Reshaping a minibinder against a DUF222 protein

Target, a DUF222 domain-containing protein from Actinomycetes (possibly one domain of it): MATDPVAIDLTDDEREVLQRGLAEWGGPAGCSDALASVMGFRDKADLLDQCERLHSALISGDPLPGADWRKALRATEIVFVSDEFGSGKDWSATTGFSDEETIRLLRKLQRKVADAFNGRDT

Starting minibinder, 87 residues: SLPMTFEEFLARLKAADSPEALHAVLLEYMEYAWENGLDSQPEPDFGQLHAEPSEDGLTRIFRVTFYRPKDPEDEDSLEELEVEFVQ

Predicted structure:
């Protein structure tokens, strides 16, 4: 099974938007076990643990396997898009990124992750 | 994953019967778009989901805002497309 970690060259803002998204789950965002499962985590506790681990790895600049890049991206995307479970309308106040900036950053991140793995690593 | 047109995606959003199911459909579409390079197409490829009660409080109104490139050659250009439905 190809699980080799890959370093992806992220800009400061790209790295920060992921870090902020991961951190939101430990803060104002609320999650259910069912939503965690939708994102690919075992349950809410697993989501929180994995977001903390991934947040630390992003700070350190560690290469990550594709599954971990996908988890970081999914967690950030859902916490950004959802009024119901995530930051929703509060996103810019808590992170400092406007919605438009966040969308542009997430598009670039999606492309960079896709290019690094030539598809999904699941 | 299987191909999913934007109209098929909207139909699945409207058919979702729980908040988690709504987010599952949205995530699947965003990941489909990611896998297939739709961010370089005129089709919407990203969304924000907002849910609010209707005026009488008996139903929910969902507003999903999508963004697509205004100019396909300028990846930073964005055009907003808003879809509203009741569930």
């Amino acid at each position: 099974m190809a699980t080799d970690p890959v370093a992806i060259d992220l800009t400061d803002d790209e790295r920060e938007v992921l870090q902020r998204g991961l951190a939101e789950w430990g803060g104002p965002a609320g999650c259910s076990d069912a939503l965690a499962s939708v994102m690919g985590f075992r349950d809410k506790a697993d989501l929180l643990d994995q977001c903390e681990r991934l947040h630390s790895a992003l700070i350190s600049g560690d290469p990550l396997p594709g599954a971990d890049w996908r988890k970081a991206l999914r967690a950030t995307e859902i916490v950004f898009v959802s009024d119901e479970f995530g930051s929703g309308k509060d996103w810019s106040a808590t992170t400092g990124f406007s919605d438009e900036e966040t969308i542009r950053l997430l598009r670039k991140l999606q492309r960079k992750v896709a290019d690094a793995f030539n598809g999904r690593d699941t | 994953s299987l191909p999913m047109t934007f109209e098929e995606f909207l139909a699945r959003l409207k058919a979702a019967d729980s908040p988690e199911a709504l987010h599952a459909v949205l995530l699947e579409y965003m990941e489909y778009a990611w896998e297939n390079g739709l961010d370089s197409q005129p089709e919407p490829d990203f969304g924000q989901l907002h849910a609010e009660p209707s005026e009488d409080g008996l139903t929910r109104i969902f507003r999903v805002t999508f963004y697509r490139p205004k100019d396909p050659e300028d990846e930073d250009s964005l055009e907003e497309l808003e879809v509203e439905f009741v569930q």

The site combines a nonpolar patch (target Leu35, Val38, Ile78, Val81 and Phe85) with a region rich in arginines. The binder's second helix covers the patch, its first strand makes backbone hydrogen bonds with target Val81 and Asp83, and its other strands meet the target helix bearing Ile103 and Arg107. All structures and binding effects here are inferred by computation, not observed in experiments. Each variant applies swaps to the incumbent, the best binder so far, and is compared with it.

1. What does E20D+A24D+Y67A do, with two aspartates in the second helix and a ring removed from the second strand? It is predicted to diminish binding. Binder position 20 loses target Ser32, Ala34, Leu35 and Phe85, position 24 loses target Val38, and the pose shifts. Binder position 67 trades packing against target Ile103 for a backbone hydrogen bond to Arg107. Short, charged side chains probably suit the nonpolar patch poorly, though no single swap can be blamed.

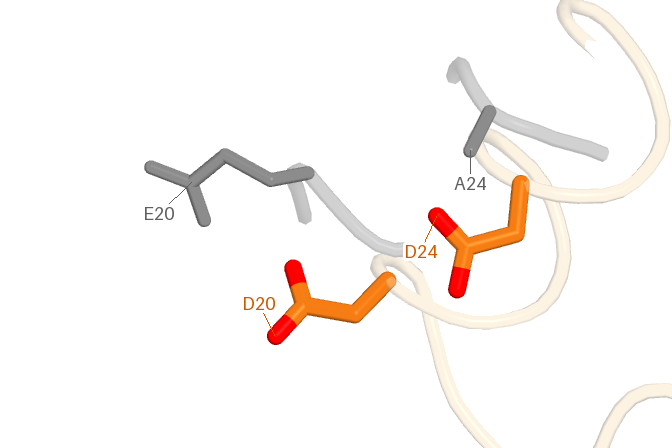
E20D and A24D with the old binder laid onto the new pose, old side chains gray and new ones orange; target residues, blue in other close-ups, are too distant to draw. Here and below, any dashes link polar atoms that lie close in one sampled model; the text follows the consensus of the predictions, so the two can differ.

2. How does H23F+E35R+H50R fare, spanning the second helix and first strand? The modelled interface deteriorates. Binder Phe23 adds contact with target Val81 but cannot keep histidine's hydrogen bond to Ser82. Binder Arg50 leaves target Lys89 and forms a salt bridge with Asp99, while binder Arg35 lands near target Arg70. Repulsion and the lost bond may outweigh the gains.

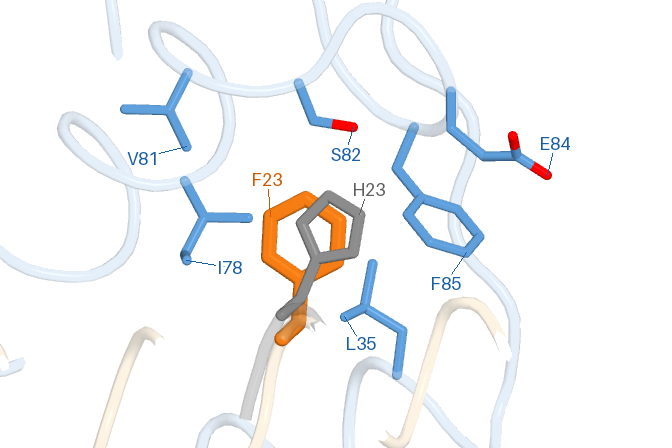
H23F beside target Leu35, Ile78, Val81, Ser82 and Phe85.

3. What follows from E20R+E35I+R68L, in the second helix and second strand? Predicted affinity decreases sharply, and the binder cannot be placed reliably. Only binder Glu20 had steady contacts, including a hydrogen bond to target Ser32, so its charge reversal is a plausible but unproven cause.

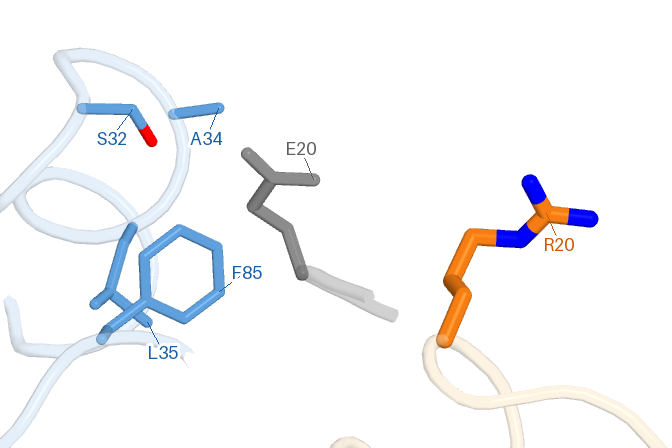
E20R, with the variant laid onto the earlier pose, near target Ser32, Ala34, Leu35 and Phe85.

4. What if E20A+H23S+L49Y shrinks two helix residues and enlarges one in the first strand? This is predicted to be severely damaging, and no dependable pose emerges. Alanine and serine probably cover target Leu35 and Phe85 less well than binder Glu20 and His23 did. The tyrosine might also disturb the backbone pairing with target Val81 and Asp83.

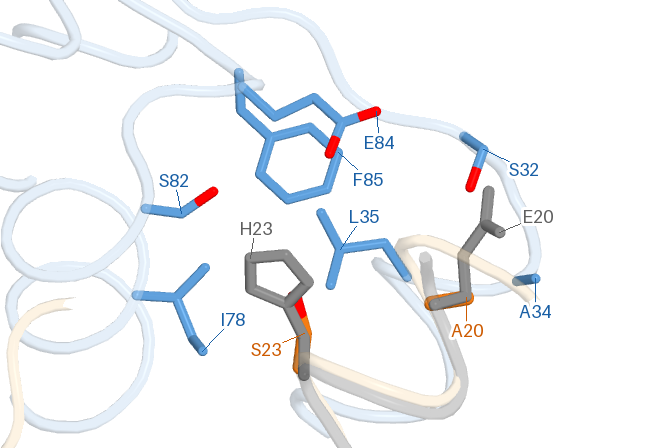
H23S and E20A with target Ser32, Leu35, Ile78, Ser82 and Phe85.

5. Does Q48N, shortening a first-strand side chain by one carbon, matter? It is predicted to be tolerated, without gain, so the starting design remains the incumbent. Binder Asn48 keeps the hydrogen bond to target Asp99 but loses Phe80. A new contact between binder Met30 and target Glu77 may compensate.

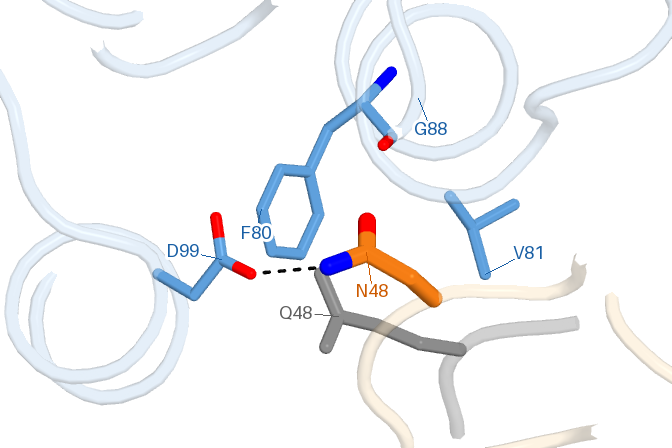
Q48N among target Phe80, Val81, Gly88 and Asp99.

6. And what of E43Q+F46V+Q48N, in that strand and the preceding loop? The combination is predicted to boost binding and becomes the incumbent. Binder Val46 rests against target Val81, whereas phenylalanine met Ile103 and Leu106. Binder Asn48 now hydrogen bonds to target Asp83 and the Val81 backbone, and binder Gln43 only grazes target Arg107. Binder Asp45 gains target Ile103, although binder Glu75 loses its salt bridge to target Arg111. Since Q48N alone was neutral, any benefit from it seems to depend on its neighbours.

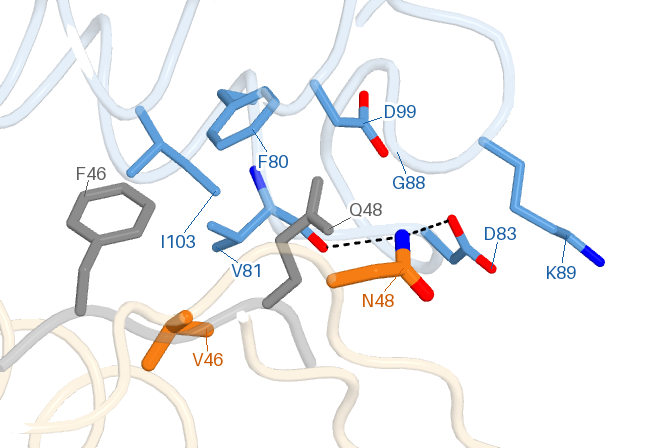
F46V and Q48N with target Phe80, Val81, Asp83, Asp99 and Ile103.

7. How does the first strand respond to a positive charge, V46K? Predicted affinity decreases. Binder Lys46 contacts target Glu77 instead of Val81, and binder Asn48 loses both hydrogen bonds. Reaching an acidic residue apparently does not repay that loss.

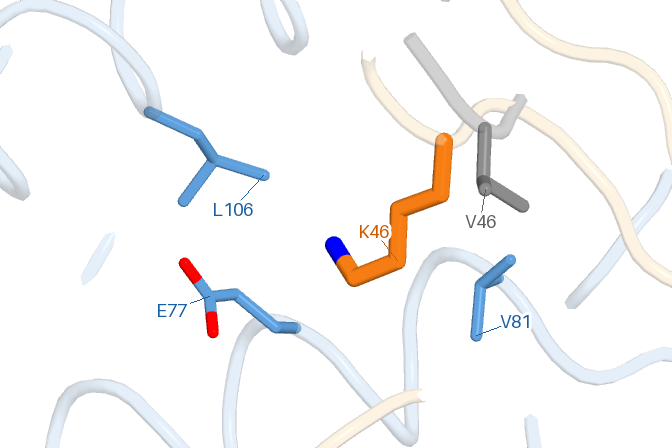
V46K near target Glu77, Val81 and Leu106.

8. What happens when V46F restores the original ring? The reversal is predicted to be damaging. Binder Phe46 merely brushes target Phe80, Val81 and Ile103, and binder Asn48 loses its bond to target Asp83. This isolates valine as a contributor in variant 6, perhaps because a compact, strand-favoring residue helps position binder Asn48.

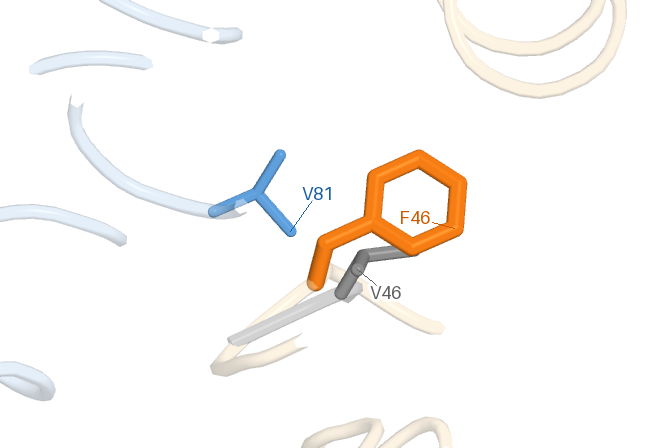
V46F beside target Val81.

9. Where does A24G+L27Y+L49K lead, altering the second helix and first strand? The modelled interface deteriorates greatly. Binder Gly24 scarcely reaches target Val38, and binder Tyr27 gains a bond to the target Met39 backbone but loses Ile78. Binder Lys49 bonds to the backbone of target Phe80 and Val81 but no longer pairs with Asp83, and the salt bridge from binder Asp45 to target Arg107 disappears. Poorer helix packing and altered strand pairing may both contribute.

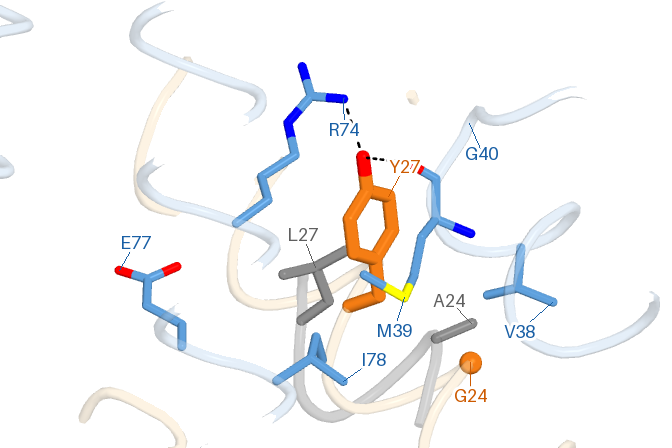
L27Y and A24G with target Val38, Met39, Arg74 and Ile78.

10. What comes of G47S, giving a first-strand glycine a side chain? Predicted affinity increases, and the swap is carried forward. Binder Ser47 sits against target Phe80 and Ile103, which glycine only skimmed. Binder Leu26 gains target Ile78 and Val81, while binder Val46 loses the latter. Serine may fill a small gap and make the strand less flexible.

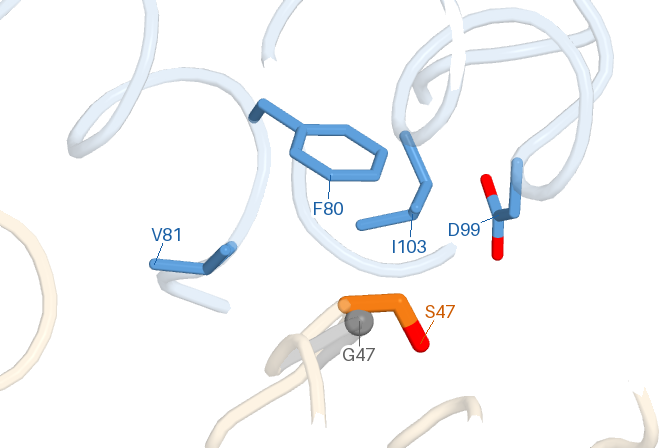
G47S among target Phe80, Val81, Asp99 and Ile103.

11. How does P19Y, at the start of the second helix, turn out? It is predicted to diminish binding. Binder Tyr19 keeps proline's contacts with target Glu84 and Phe85 and adds a hydrogen bond to Glu84, while binder Leu38 gains a backbone bond to target Arg111. The contacts do not explain the decline.

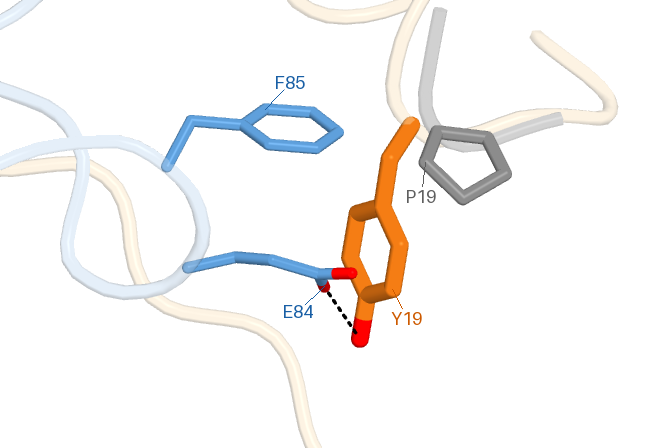
P19Y beside target Glu84 and Phe85.

12. What is the effect of D76W, in the loop before the third strand? Predicted affinity is about unchanged, and the incumbent stays. Binder Trp76 keeps the backbone bond to target Arg104 and replaces the salt bridge with packing, plausibly an even trade. Binder Asp39 also gains a salt bridge with target Arg111.

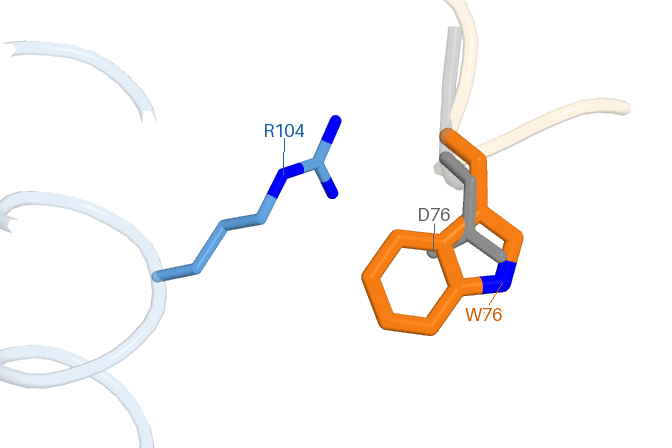
D76W next to target Arg104.

13. What about W34H+L38Q+S47V, spread over helix, loop and strand? The set is predicted to be tolerated but is not adopted. Binder His34 keeps target Gln110 and exchanges Arg70 and Ala114 for Leu106 and Arg107. Binder Val47 adds target Asp99, and binder position 38 still has no steady contact. Binder Leu26 loses target Ile78 and Val81, so gains and losses may cancel.

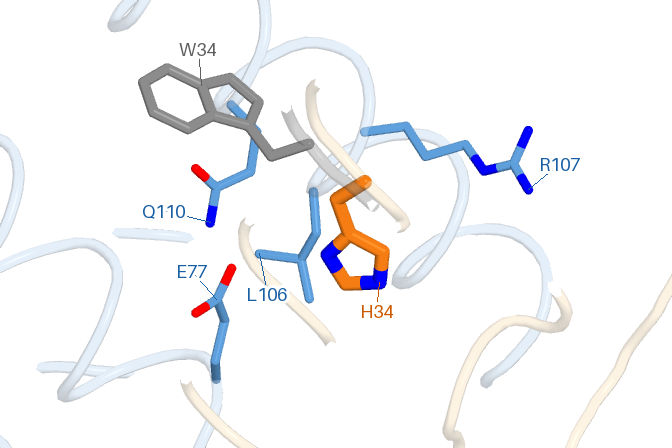
W34H, with the old binder laid onto the new pose, near target Glu77, Leu106, Arg107 and Gln110.

14. How does L27A+Y67E+D76L play out across the second helix, second strand and following loop? It is predicted to diminish binding greatly. Binder Ala27 retains almost none of leucine's packing against target Val38, Met39, Arg74 and Ile78. Binder Glu67 keeps target Ile103 but loses Asp99 and Glu100, which may repel it, and binder Leu76 lets go of target Arg104. Any of these losses could matter.

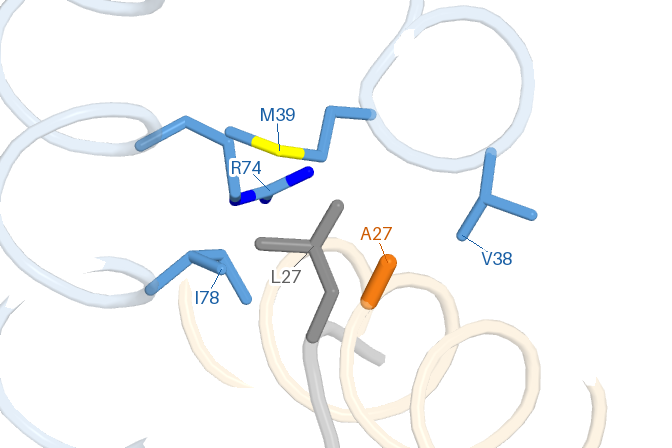
L27A with target Val38, Met39, Arg74 and Ile78.

15. What results from P19D+Q41S+P42E, at the start of the second helix and in the loop after it? The trio is predicted to be advantageous and becomes the incumbent. Binder Asp19 keeps target Phe85 but not Glu84, and binder positions 41 and 42 make no steady contact before or after. Binder Glu20 regains target Phe85, and binder Gln43 gains a backbone bond to target Arg107. The benefit may be indirect: aspartate suits a helix's first turn, and removing a proline could let the loop settle.

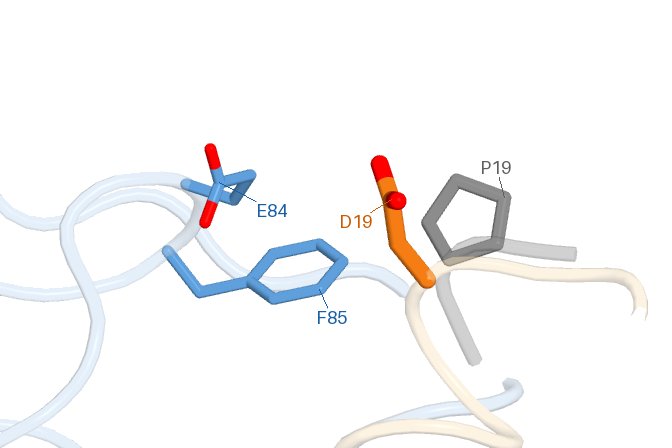
P19D beside target Glu84 and Phe85.

16. Does S40L, a larger nonpolar residue in that loop, change anything? The modelled interface holds about level, and the incumbent stays. Binder Leu40 lies against target Ile103 and Arg107, where serine only grazed Arg107. Binder Asp76 loses its salt bridge to target Arg104, possibly offsetting the gain.

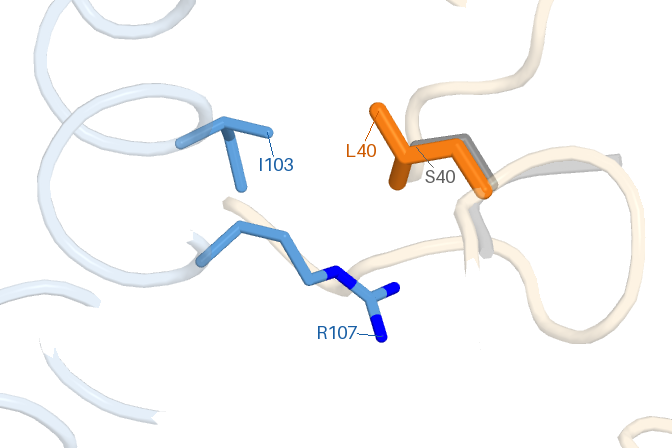
S40L near target Ile103 and Arg107.

The best design is variant 15, which carries P19D+Q41S+P42E+E43Q+F46V+G47S+Q48N. Its interface is modelled with confidence, and it is predicted to bind far better than the start.

Final sequence: SLPMTFEEFLARLKAADSDEALHAVLLEYMEYAWENGLDSSEQPDVSNLHAEPSEDGLTRIFRVTFYRPKDPEDEDSLEELEVEFVQ

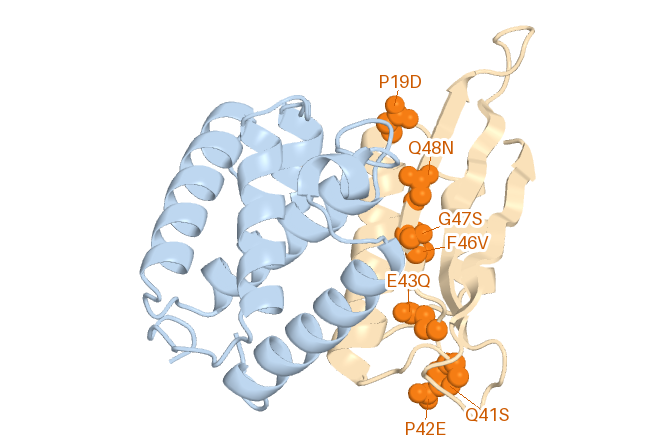
The final complex, target pale blue and binder pale orange, with side chains that differ from the start as orange spheres.

On the binder's second helix, the predictions favor keeping Glu20 and His23, which combine packing with hydrogen bonds to target serines, and nonpolar Ala24 and Leu27 against target Val38. Binder Glu31 pairs with target Arg74. Binder Trp34 packs broadly, though histidine is tolerated there in one combination.

On the binder's first strand, they favor valine at 46 over lysine or phenylalanine, a small side chain at 47 over glycine, and Asn48 and the Leu49 backbone bonded to target Val81 and Asp83. Nearby, acidic binder Asp45 and Asp76 meet target Arg107 and Arg104, although tryptophan serves about equally at 76, and binder Tyr67 covers target Ile103.

The predictions disfavor tyrosine at binder position 19 and every tested combination that changes binder positions 20, 23, 24, 27, 49 or 67, though none of those six is tested alone. They also caution against adding contacts for their own sake, since extra packing or another hydrogen bond does not always raise predicted affinity.